# Substitutions in a nanobody against a RidA family protein

The target was a protein of the RidA/YER057c/UK114 family from Pseudomonadota. Its binding site spanned helices and neighbouring loops and strands, mixing small nonpolar side chains with charged ones.

Target sequence: MKHIDNNGRRSRAVVANGAVYLGGQVANDWDGDITAQTRETLARIDAVLKEAGSSRNKLVQATIWLKTMDDYDAMNAVWDAWIDKERAPARMCGVTEMADERIRIEIIGIATC

Starting nanobody sequence: QVQLQESGGGLVQPGGSLRLSCAASGFTLDNSLMSWVRQAPGEGREWVSDIIWGSGVTFYADSVKGRFTIARDNVKNTLYLLMDSLKSDDTAVYYCARLTFTLEDPPKSIHHWGQGTQVTVSS

This is the structural model for those sequences.
Amino acid sequence: MKHIDNNGRRSRAVVANGAVYLGGQVANDWDGDITAQTRETLARIDAVLKEAGSSRNKLVQATIWLKTMDDYDAMNAVWDAWIDKERAPARMCGVTEMADERIRIEIIGIATC
Amino acid sequence: QVQLQESGGGLVQPGGSLRLSCAASGFTLDNSLMSWVRQAPGEGREWVSDIIWGSGVTFYADSVKGRFTIARDNVKNTLYLLMDSLKSDDTAVYYCARLTFTLEDPPKSIHHWGQGTQVTVSS
């Protein structure tokens, strides 16, 4: 079992039994609009998946939390440019209160490796 | 430290082409989102294109989609912007930018900027 970026409270990802379990990923720059925050969030997911021996085409499940459904179409435009359309994961999208009011998107996922 | 040096700007006619380069030195770019950002005289900065260095996934602003291509050379640690079908409103200083992903909690942005290269499109 491998723990990526374990800080004692949480890991950014856990690798176990041929799977990668991503913790919630958000952008670093919360002043960006939904498009900028989605691009950065997906780039962070790429980096964590690569460290875990995986990639975006190995995602099997993604949960997308938005601050508001007003952002749904703009988020999808970025997601669609990023995802491998032949291997799109099982995906859920919902609304939740974020840890900071400027955070517009948080993504959690599971990948094979 | 990371240093970013742009080159390849110049004067071109409408419809022309240019290739911008951004040489990065100091560190690997594996945990980076690399960008081209432009600033026309008297305007704010306008995002042009990103590439996720590790995966090679690219994004484009609507204003340049289909005309510009962002690319990377992992061996030379160099970012490119191939600009075709240039228009007068593409005239700007073009900056290369690096956003480094920290692994801290909470996360932090670390931005590095080049000095810019002038692109002028005029008839």

Every structure and every effect on binding described here came from computation rather than measurement. Residues are numbered sequentially along each chain, not by an antibody scheme.

In the starting model, the nanobody's second binding loop, CDR2, lay against target Arg39, Ala43, Asp46 and Trp82. Its long CDR3 reached target Arg10, Arg12, Asn28 and Arg44. Each round made substitutions in the parent sequence, meaning the best nanobody so far, and was judged against it.

## Round 1: isoleucine 52 to tyrosine, phenylalanine 59 to tryptophan

With tyrosine at 52 and tryptophan at 59, predicted affinity decreased sharply. In the parent's CDR2, Ile52 rested on target Ala43 and Asp46, while Phe59 sat among target Arg39, Val78, Ala81 and Trp82. The variant could not be placed reliably on the target. Both substitutions added bulk, so crowding at either position was plausible, and neither was kept.

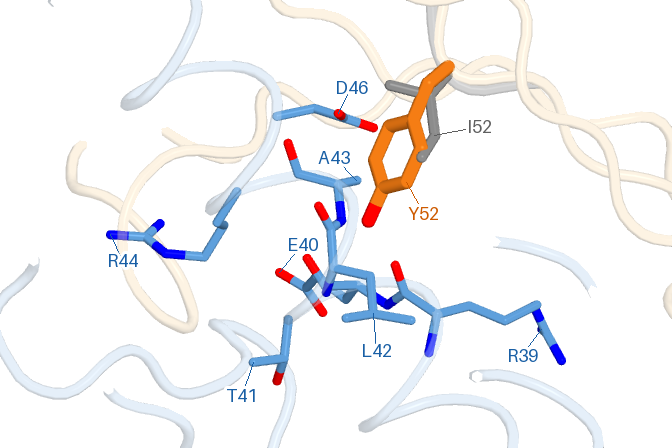
Isoleucine 52 to tyrosine, overlaid on the parent's pose, with the old side chain gray, the new one orange and target residues, including Ala43 and Asp46, blue. Dashes in these pictures mark polar contacts in a single prediction; the discussion ignores those that don't recur across predictions.

## Round 2: aspartate 105 to glutamine, proline 107 to asparagine

The nanobody carrying Gln105 and Asn107 was predicted to bind far more weakly and was set aside. In CDR3, Asp105 had formed salt bridges with target Arg9 and Arg10, and Pro107 had leaned on target Asn28. No dependable model of the new complex emerged. Losing a negative charge beside the arginines, or proline's restraint on the loop, could have been responsible.

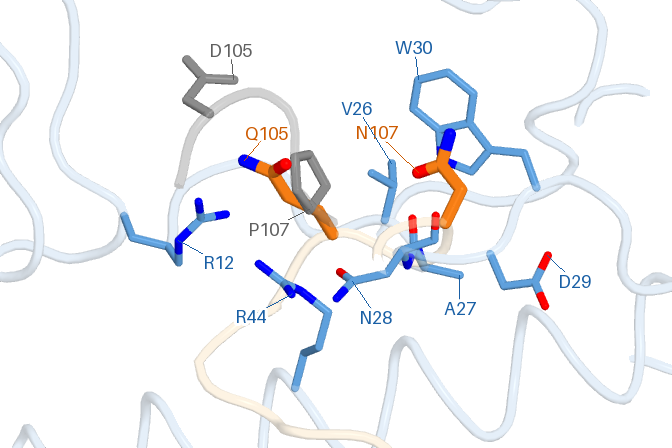
Proline 107 to asparagine and aspartate 105 to glutamine, overlaid on the parent's pose near target Arg12, Asn28 and Arg44.

## Round 3: threonine 100 to glutamate, histidine 111 to arginine

Glutamate at 100 and arginine at 111 increased predicted affinity. In CDR3, Thr100 had only grazed target Asn28, and His111 had only grazed target Asp29. The new Glu100 found no lasting partner on the target, but Arg111 formed a salt bridge with target Glu40. Arginine's length and dependable positive charge suit this acidic patch and probably helped, although neither substitution was tested alone. Both entered the parent sequence.

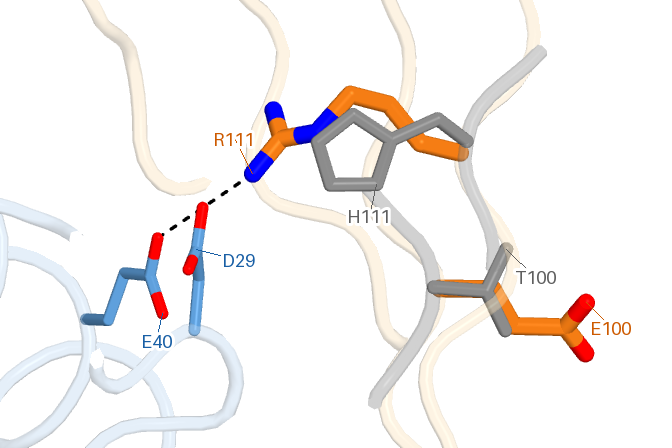
Histidine 111 to arginine and threonine 100 to glutamate, with target Asp29 and Glu40.

## Round 4: threonine 58 to serine, phenylalanine 101 to asparagine

Serine at 58 with asparagine at 101 was expected to reduce affinity greatly. Binder Thr58 had made only glancing contact with target Ala81, whereas binder Phe101 had covered Ala43 and Ala47 on a target helix. The variant's position was uncertain, but a polar amide would probably be a poor cover for those alanine methyl groups. The parent sequence stayed unchanged.

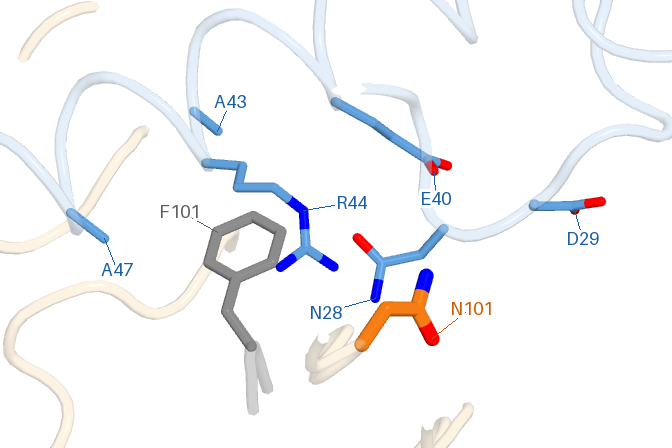
Phenylalanine 101 to asparagine, superimposed on the parent's pose near target Ala43, Arg44 and Ala47.

## Round 5: phenylalanine 101 to isoleucine

With isoleucine at 101, the modelled interaction got stronger. The aromatic ring had lain on target Ala43 and Ala47, and the isoleucine settled against Ala43 and Arg44. Nearby, binder Leu103 gained contact with target Val48 and left Asp5, while binder Leu33 and Ser109 drew away from target Ala43 and Asn28, respectively. A compact, branched hydrocarbon may have fitted the helix well enough to outweigh those losses. Ile101 was carried forward.

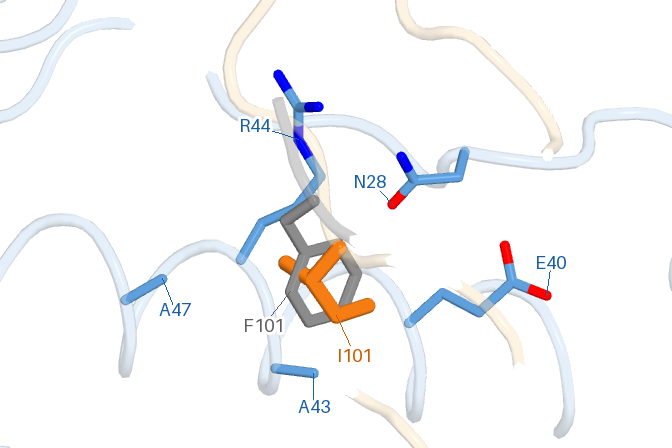
Phenylalanine 101 to isoleucine, with target Ala43, Arg44 and Ala47.

## Round 6: phenylalanine 59 to glutamate, aspartate 105 to tryptophan

Combining Glu59 with Trp105 was predicted to be very harmful, and the pair was dropped. Binder Phe59 had occupied the patch around target Val78 and Trp82, and binder Asp105 had paired with target Arg10. The new contacts could not be established. One substitution brought charge to a largely nonpolar surface and the other removed it from a salt bridge, so either could have been costly.

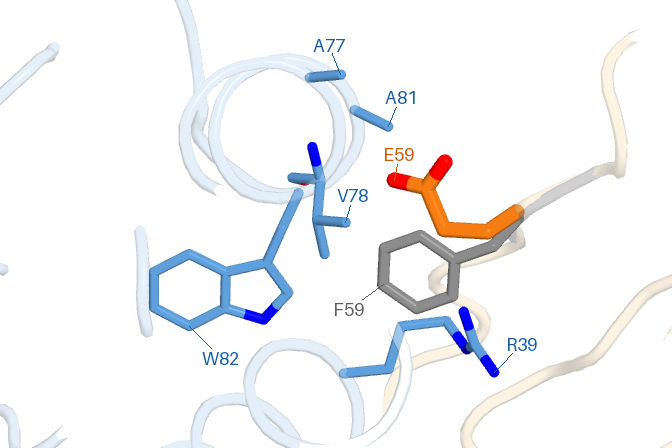
Phenylalanine 59 to glutamate, overlaid on the parent's pose near target Arg39, Val78 and Trp82.

## Round 7: valine 57 to phenylalanine, leucine 99 to lysine

Phenylalanine at 57 and lysine at 99 produced a large decrease in predicted affinity. Binder Phe57 kept valine's contacts with target Arg56 and Trp82 and added Ala81, which binder Phe59 no longer touched. Binder Leu99 had rested on target Asn28 and Glu40. Its replacement formed a salt bridge with Glu40, while binder Arg111 lost its own.

The new side chains may therefore have displaced useful neighbours. Gains elsewhere, including a backbone hydrogen bond from binder Gly54 to target Lys50, did not compensate, and the parent sequence stood.

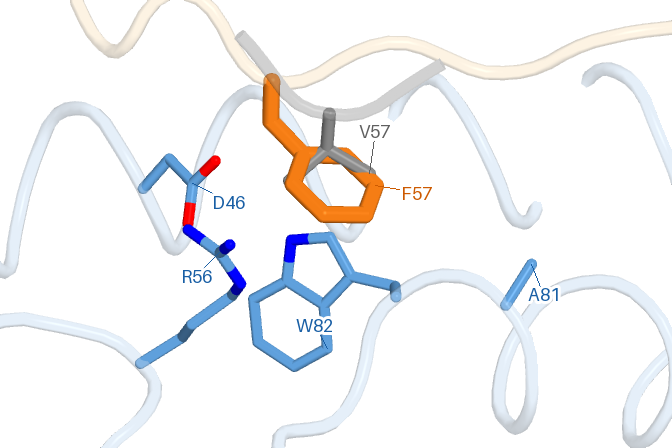
Valine 57 to phenylalanine, with target Arg56, Ala81 and Trp82.

## Round 8: isoleucine 52 to phenylalanine, leucine 103 to tyrosine

The variant with Phe52 and Tyr103 was predicted to bind much more weakly and was discarded. Binder Ile52 had touched target Ala43, while binder Leu103 had lain against target Arg12 and Val48, with a backbone hydrogen bond to Arg12. Modelling gave no trustworthy arrangement for the variant. Either aromatic ring may have been too bulky for its place.

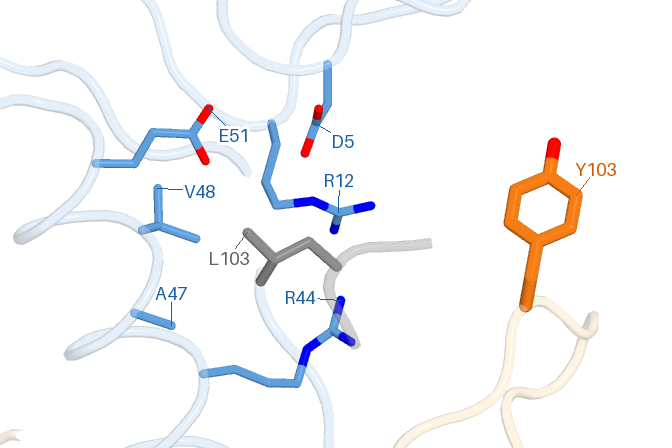
Leucine 103 to tyrosine, superimposed on the parent's pose near target Arg12, Val48 and Glu51.

## Round 9: aspartate 50 to tyrosine, leucine 103 to arginine

Tyrosine at 50 and arginine at 103 made the modelled interaction far weaker, and neither was retained. Binder Asp50 had formed a salt bridge with target Arg39, which tyrosine cannot reproduce. The arginine replaced a leucine lying beside target Arg12 and Val48, where a positive charge might have been repelled. Without a reliable structure, both explanations remained tentative.

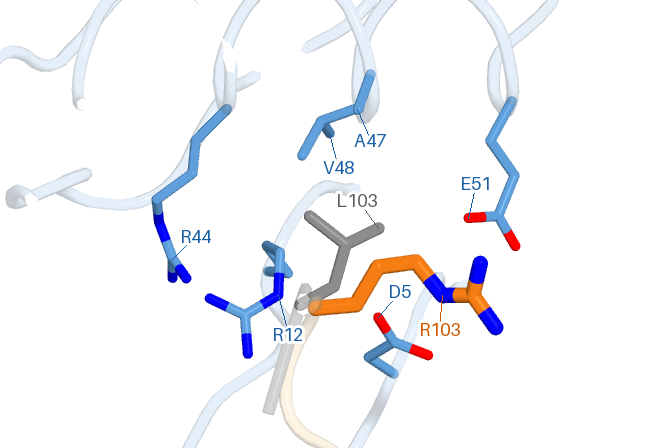
Leucine 103 to arginine, overlaid on the parent's pose near target Asp5, Arg12 and Val48.

## Round 10: leucine 33 to arginine

Arginine at 33 was, by itself, expected to reduce affinity severely. In CDR1, Leu33 had lain against target Glu40. Although arginine offered an opposite charge, the variant had no well-defined placement. The longer, charged side chain may have lacked room or come too close to target Arg39. Leucine stayed.

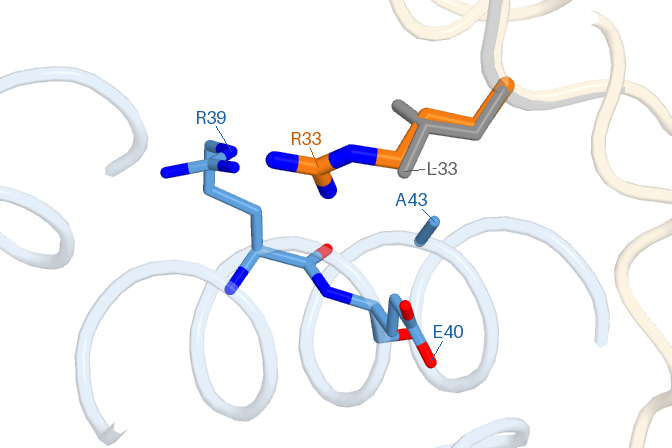
Leucine 33 to arginine, set on the parent's pose near target Arg39, Glu40 and Ala43.

## Round 11: phenylalanine 59 to serine

Serine at 59 caused a steep decrease in predicted affinity and was not adopted. The binder's phenylalanine had contacted target Arg39, Val78, Ala81 and Trp82, and without it the complex could not be modelled with confidence. This single substitution isolated the position's importance: a small polar side chain presumably left the nonpolar patch uncovered.

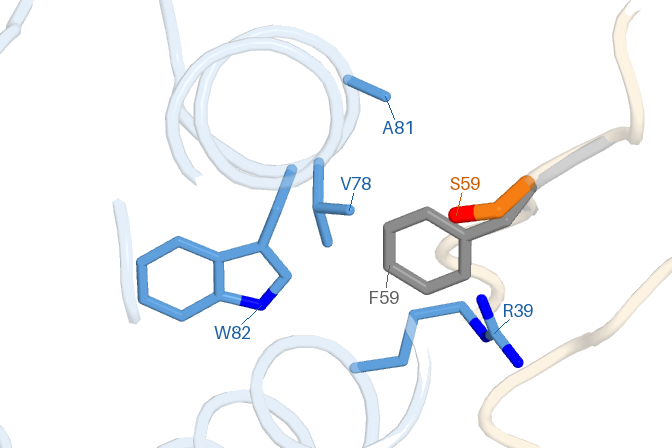
Phenylalanine 59 to serine, overlaid on the parent's pose near target Arg39, Val78, Ala81 and Trp82.

## Round 12: isoleucine 52 to methionine, arginine 111 to tyrosine

Together, Met52 and Tyr111 were predicted to be strongly harmful. Binder Ile52 had sat on target Ala43, and binder Arg111 had bridged to both Asp29 and Glu40 of the target. The variant's contacts were uncertain. Tyrosine removed the charge behind those salt bridges, and flexible methionine may have fitted less snugly than isoleucine. Both were dropped.

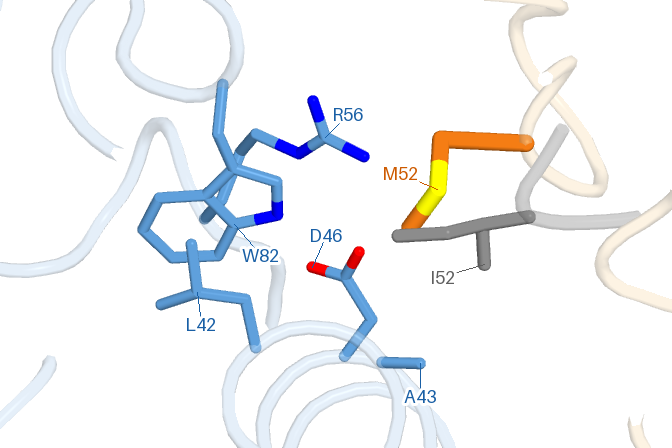
Isoleucine 52 to methionine, with target Leu42, Ala43 and Asp46.

## Round 13: lysine 108 to arginine, serine 109 to glycine

With Arg108 and Gly109, the nanobody was predicted to bind more tightly. The backbone hydrogen bond to target Asn28 moved from binder position 108 to 109, where serine had previously touched target Asp29. Arg108 itself only brushed the target.

Elsewhere, binder Leu33 and Leu103 regained target Ala43 and Asp5, respectively. Target Arg12 exchanged a backbone hydrogen bond with binder Glu104 for a salt bridge with binder Asp105, while binder Arg111 lost its bridge to target Asp29. Glycine's backbone freedom may have let CDR3 resettle, though its effect was not isolated. This variant became the parent sequence.

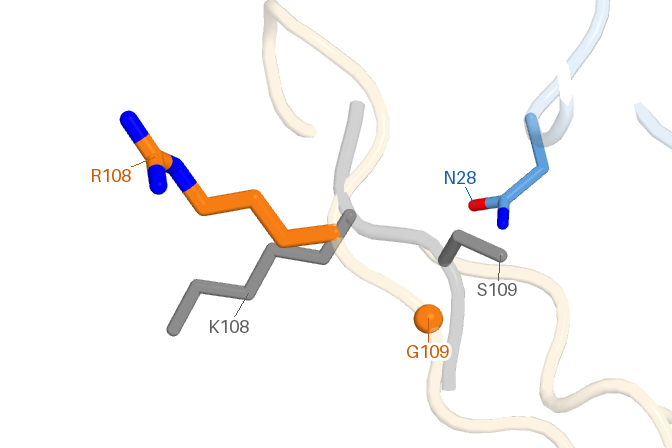
Serine 109 to glycine and lysine 108 to arginine near target Asn28, with the old binder overlaid on the new pose.

## Round 14: leucine 103 to lysine

Lysine at 103 was predicted to be harmless, leaving affinity about the same. Leucine had contacted target Asp5, Ala47, Val48 and Glu51 and made a backbone hydrogen bond to Arg12. Lysine engaged only Asp5, through packing and a salt bridge, and binder Asp105 lost its bridge to target Arg12. The new charge pair seemingly balanced the losses, and the parent sequence kept leucine.

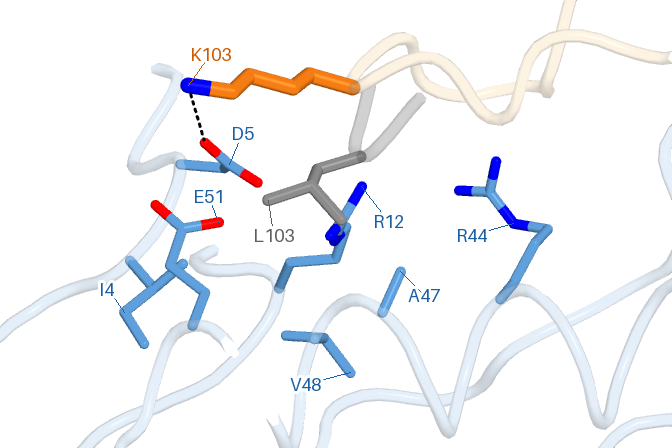
Leucine 103 to lysine, with target Asp5, Arg12 and Val48.

## Round 15: aspartate 50 to glutamate, leucine 103 to isoleucine

With glutamate at 50 and isoleucine at 103, the modelled interaction got much weaker. Binder Glu50 preserved the salt bridge with target Arg39. Binder Ile103 still touched target Ala47, Val48 and Glu51, but left Asp5 and switched its backbone hydrogen bond from Arg12 to Arg44. Binder Glu104 picked up target Asp5, while binder Leu33 and Gly109 lost target Ala43 and Asn28, respectively. These modest shifts did not fully explain so large a loss. Neither substitution was kept.

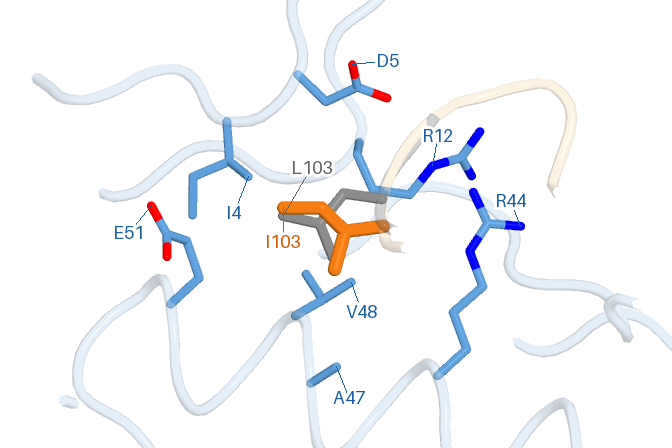
Leucine 103 to isoleucine, with target Arg44, Ala47, Val48 and Glu51.

## Round 16: leucine 103 to isoleucine, glycine 109 to threonine

Pairing Ile103 with Thr109 decreased predicted affinity, so the parent sequence remained. Binder Ile103 kept leucine's contacts except target Glu51 and added a backbone hydrogen bond to target Arg44. Binder Thr109, like glycine, hydrogen-bonded to target Asn28, and also touched Asp29. Binder Pro107 moved from target Val26 to Trp30, binder Arg108 and Arg111 gained polar contacts, and binder Leu33 lost target Ala43.

The contacts gave no clear reason for the decline. It was milder than in round 15, which shared Ile103, suggesting that the longer Glu50 had contributed there.

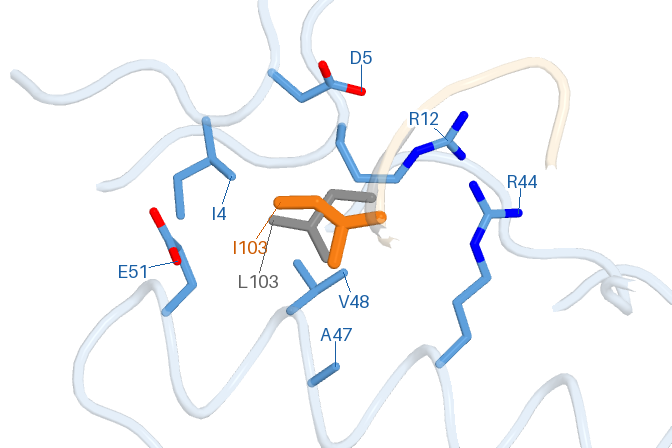
Leucine 103 to isoleucine, with target Asp5, Arg12, Arg44 and Val48.

## Round 17: phenylalanine 59 to leucine

Leucine at 59 was expected to reduce affinity greatly and was rejected. Phenylalanine's packing against target Arg39, Val78, Ala81 and Trp82 gave way to an uncertain complex. Since leucine is also hydrophobic, the patch seemed to need the ring's size or flat shape as well.

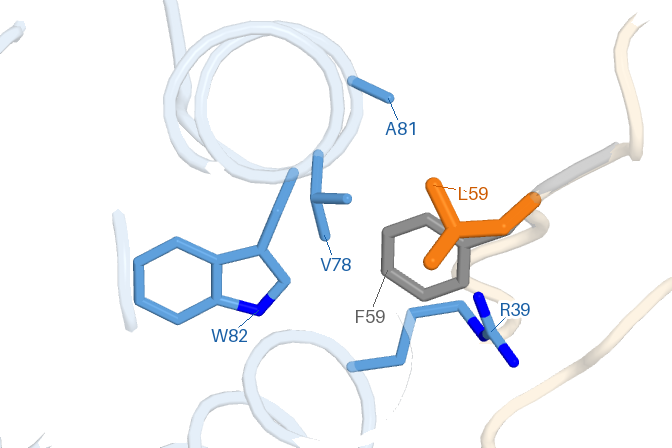
Phenylalanine 59 to leucine, superimposed on the parent's pose near target Arg39, Val78 and Trp82.

## Round 18: phenylalanine 59 to alanine

The Ala59 variant was predicted to bind far more weakly, and phenylalanine stayed. No convincing placement was found. A lone methyl group probably could not span the surface from target Arg39 to Trp82 as the ring had.

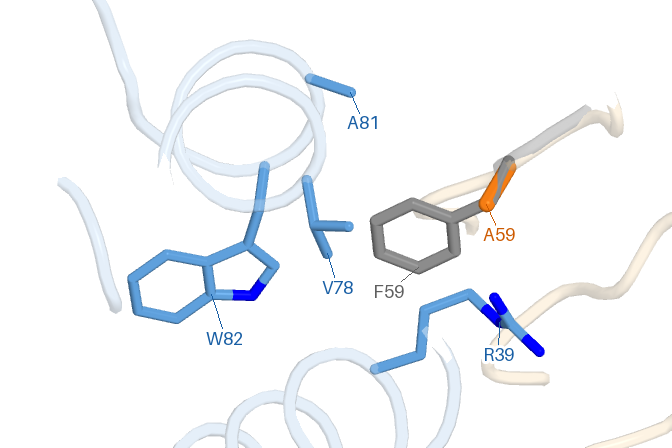
Phenylalanine 59 to alanine, overlaid on the parent's pose near target Arg39, Ala81 and Trp82.

## The resulting nanobody

The best design came from round 13 and was predicted to bind far more tightly than the start. Its substitutions all lay in CDR3: threonine 100 to glutamate, phenylalanine 101 to isoleucine, lysine 108 to arginine, serine 109 to glycine and histidine 111 to arginine.

Final sequence: QVQLQESGGGLVQPGGSLRLSCAASGFTLDNSLMSWVRQAPGEGREWVSDIIWGSGVTFYADSVKGRFTIARDNVKNTLYLLMDSLKSDDTAVYYCARLEITLEDPPRGIRHWGQGTQVTVSS

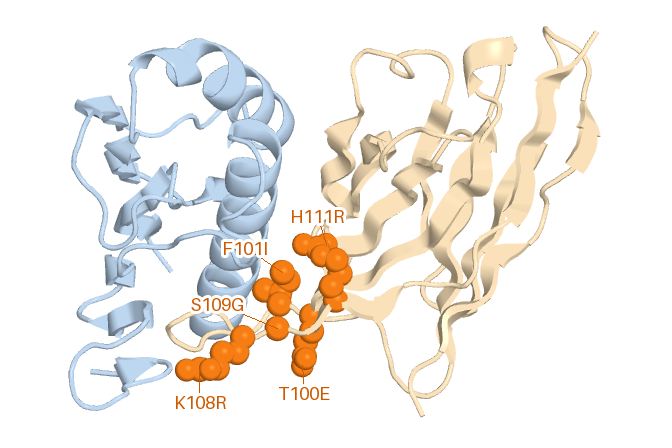
The whole final complex, with the target pale blue, the binder pale orange and side chains that differ from the start as orange spheres.

## What this target wants from a binder

The predictions favored phenylalanine at binder position 59, against target Arg39, Val78, Ala81 and Trp82. Along the target helix from Glu40 to Glu51, they favored aliphatic side chains: leucine at binder position 33, isoleucine at 101 and, on evidence from paired substitutions only, Ile52 and Leu99. Binder position 103 accepted either leucine or a lysine paired with target Asp5.

Around this core, the preferred models matched charges: binder Asp50 with target Arg39, binder Asp105 with target Arg10 and Arg12, and binder Arg111 with target Glu40. Binder Gly109 provided a backbone hydrogen bond to target Asn28. These positions were only changed in pairs, so their individual weights remained uncertain.

The predictions argued most directly against shrinking binder Phe59 or placing arginine at 33. More tentatively, they disfavored aromatic bulk at binder positions 52, 57 and 103, a polar residue at 101, and substitutions that removed or competed with an existing salt bridge.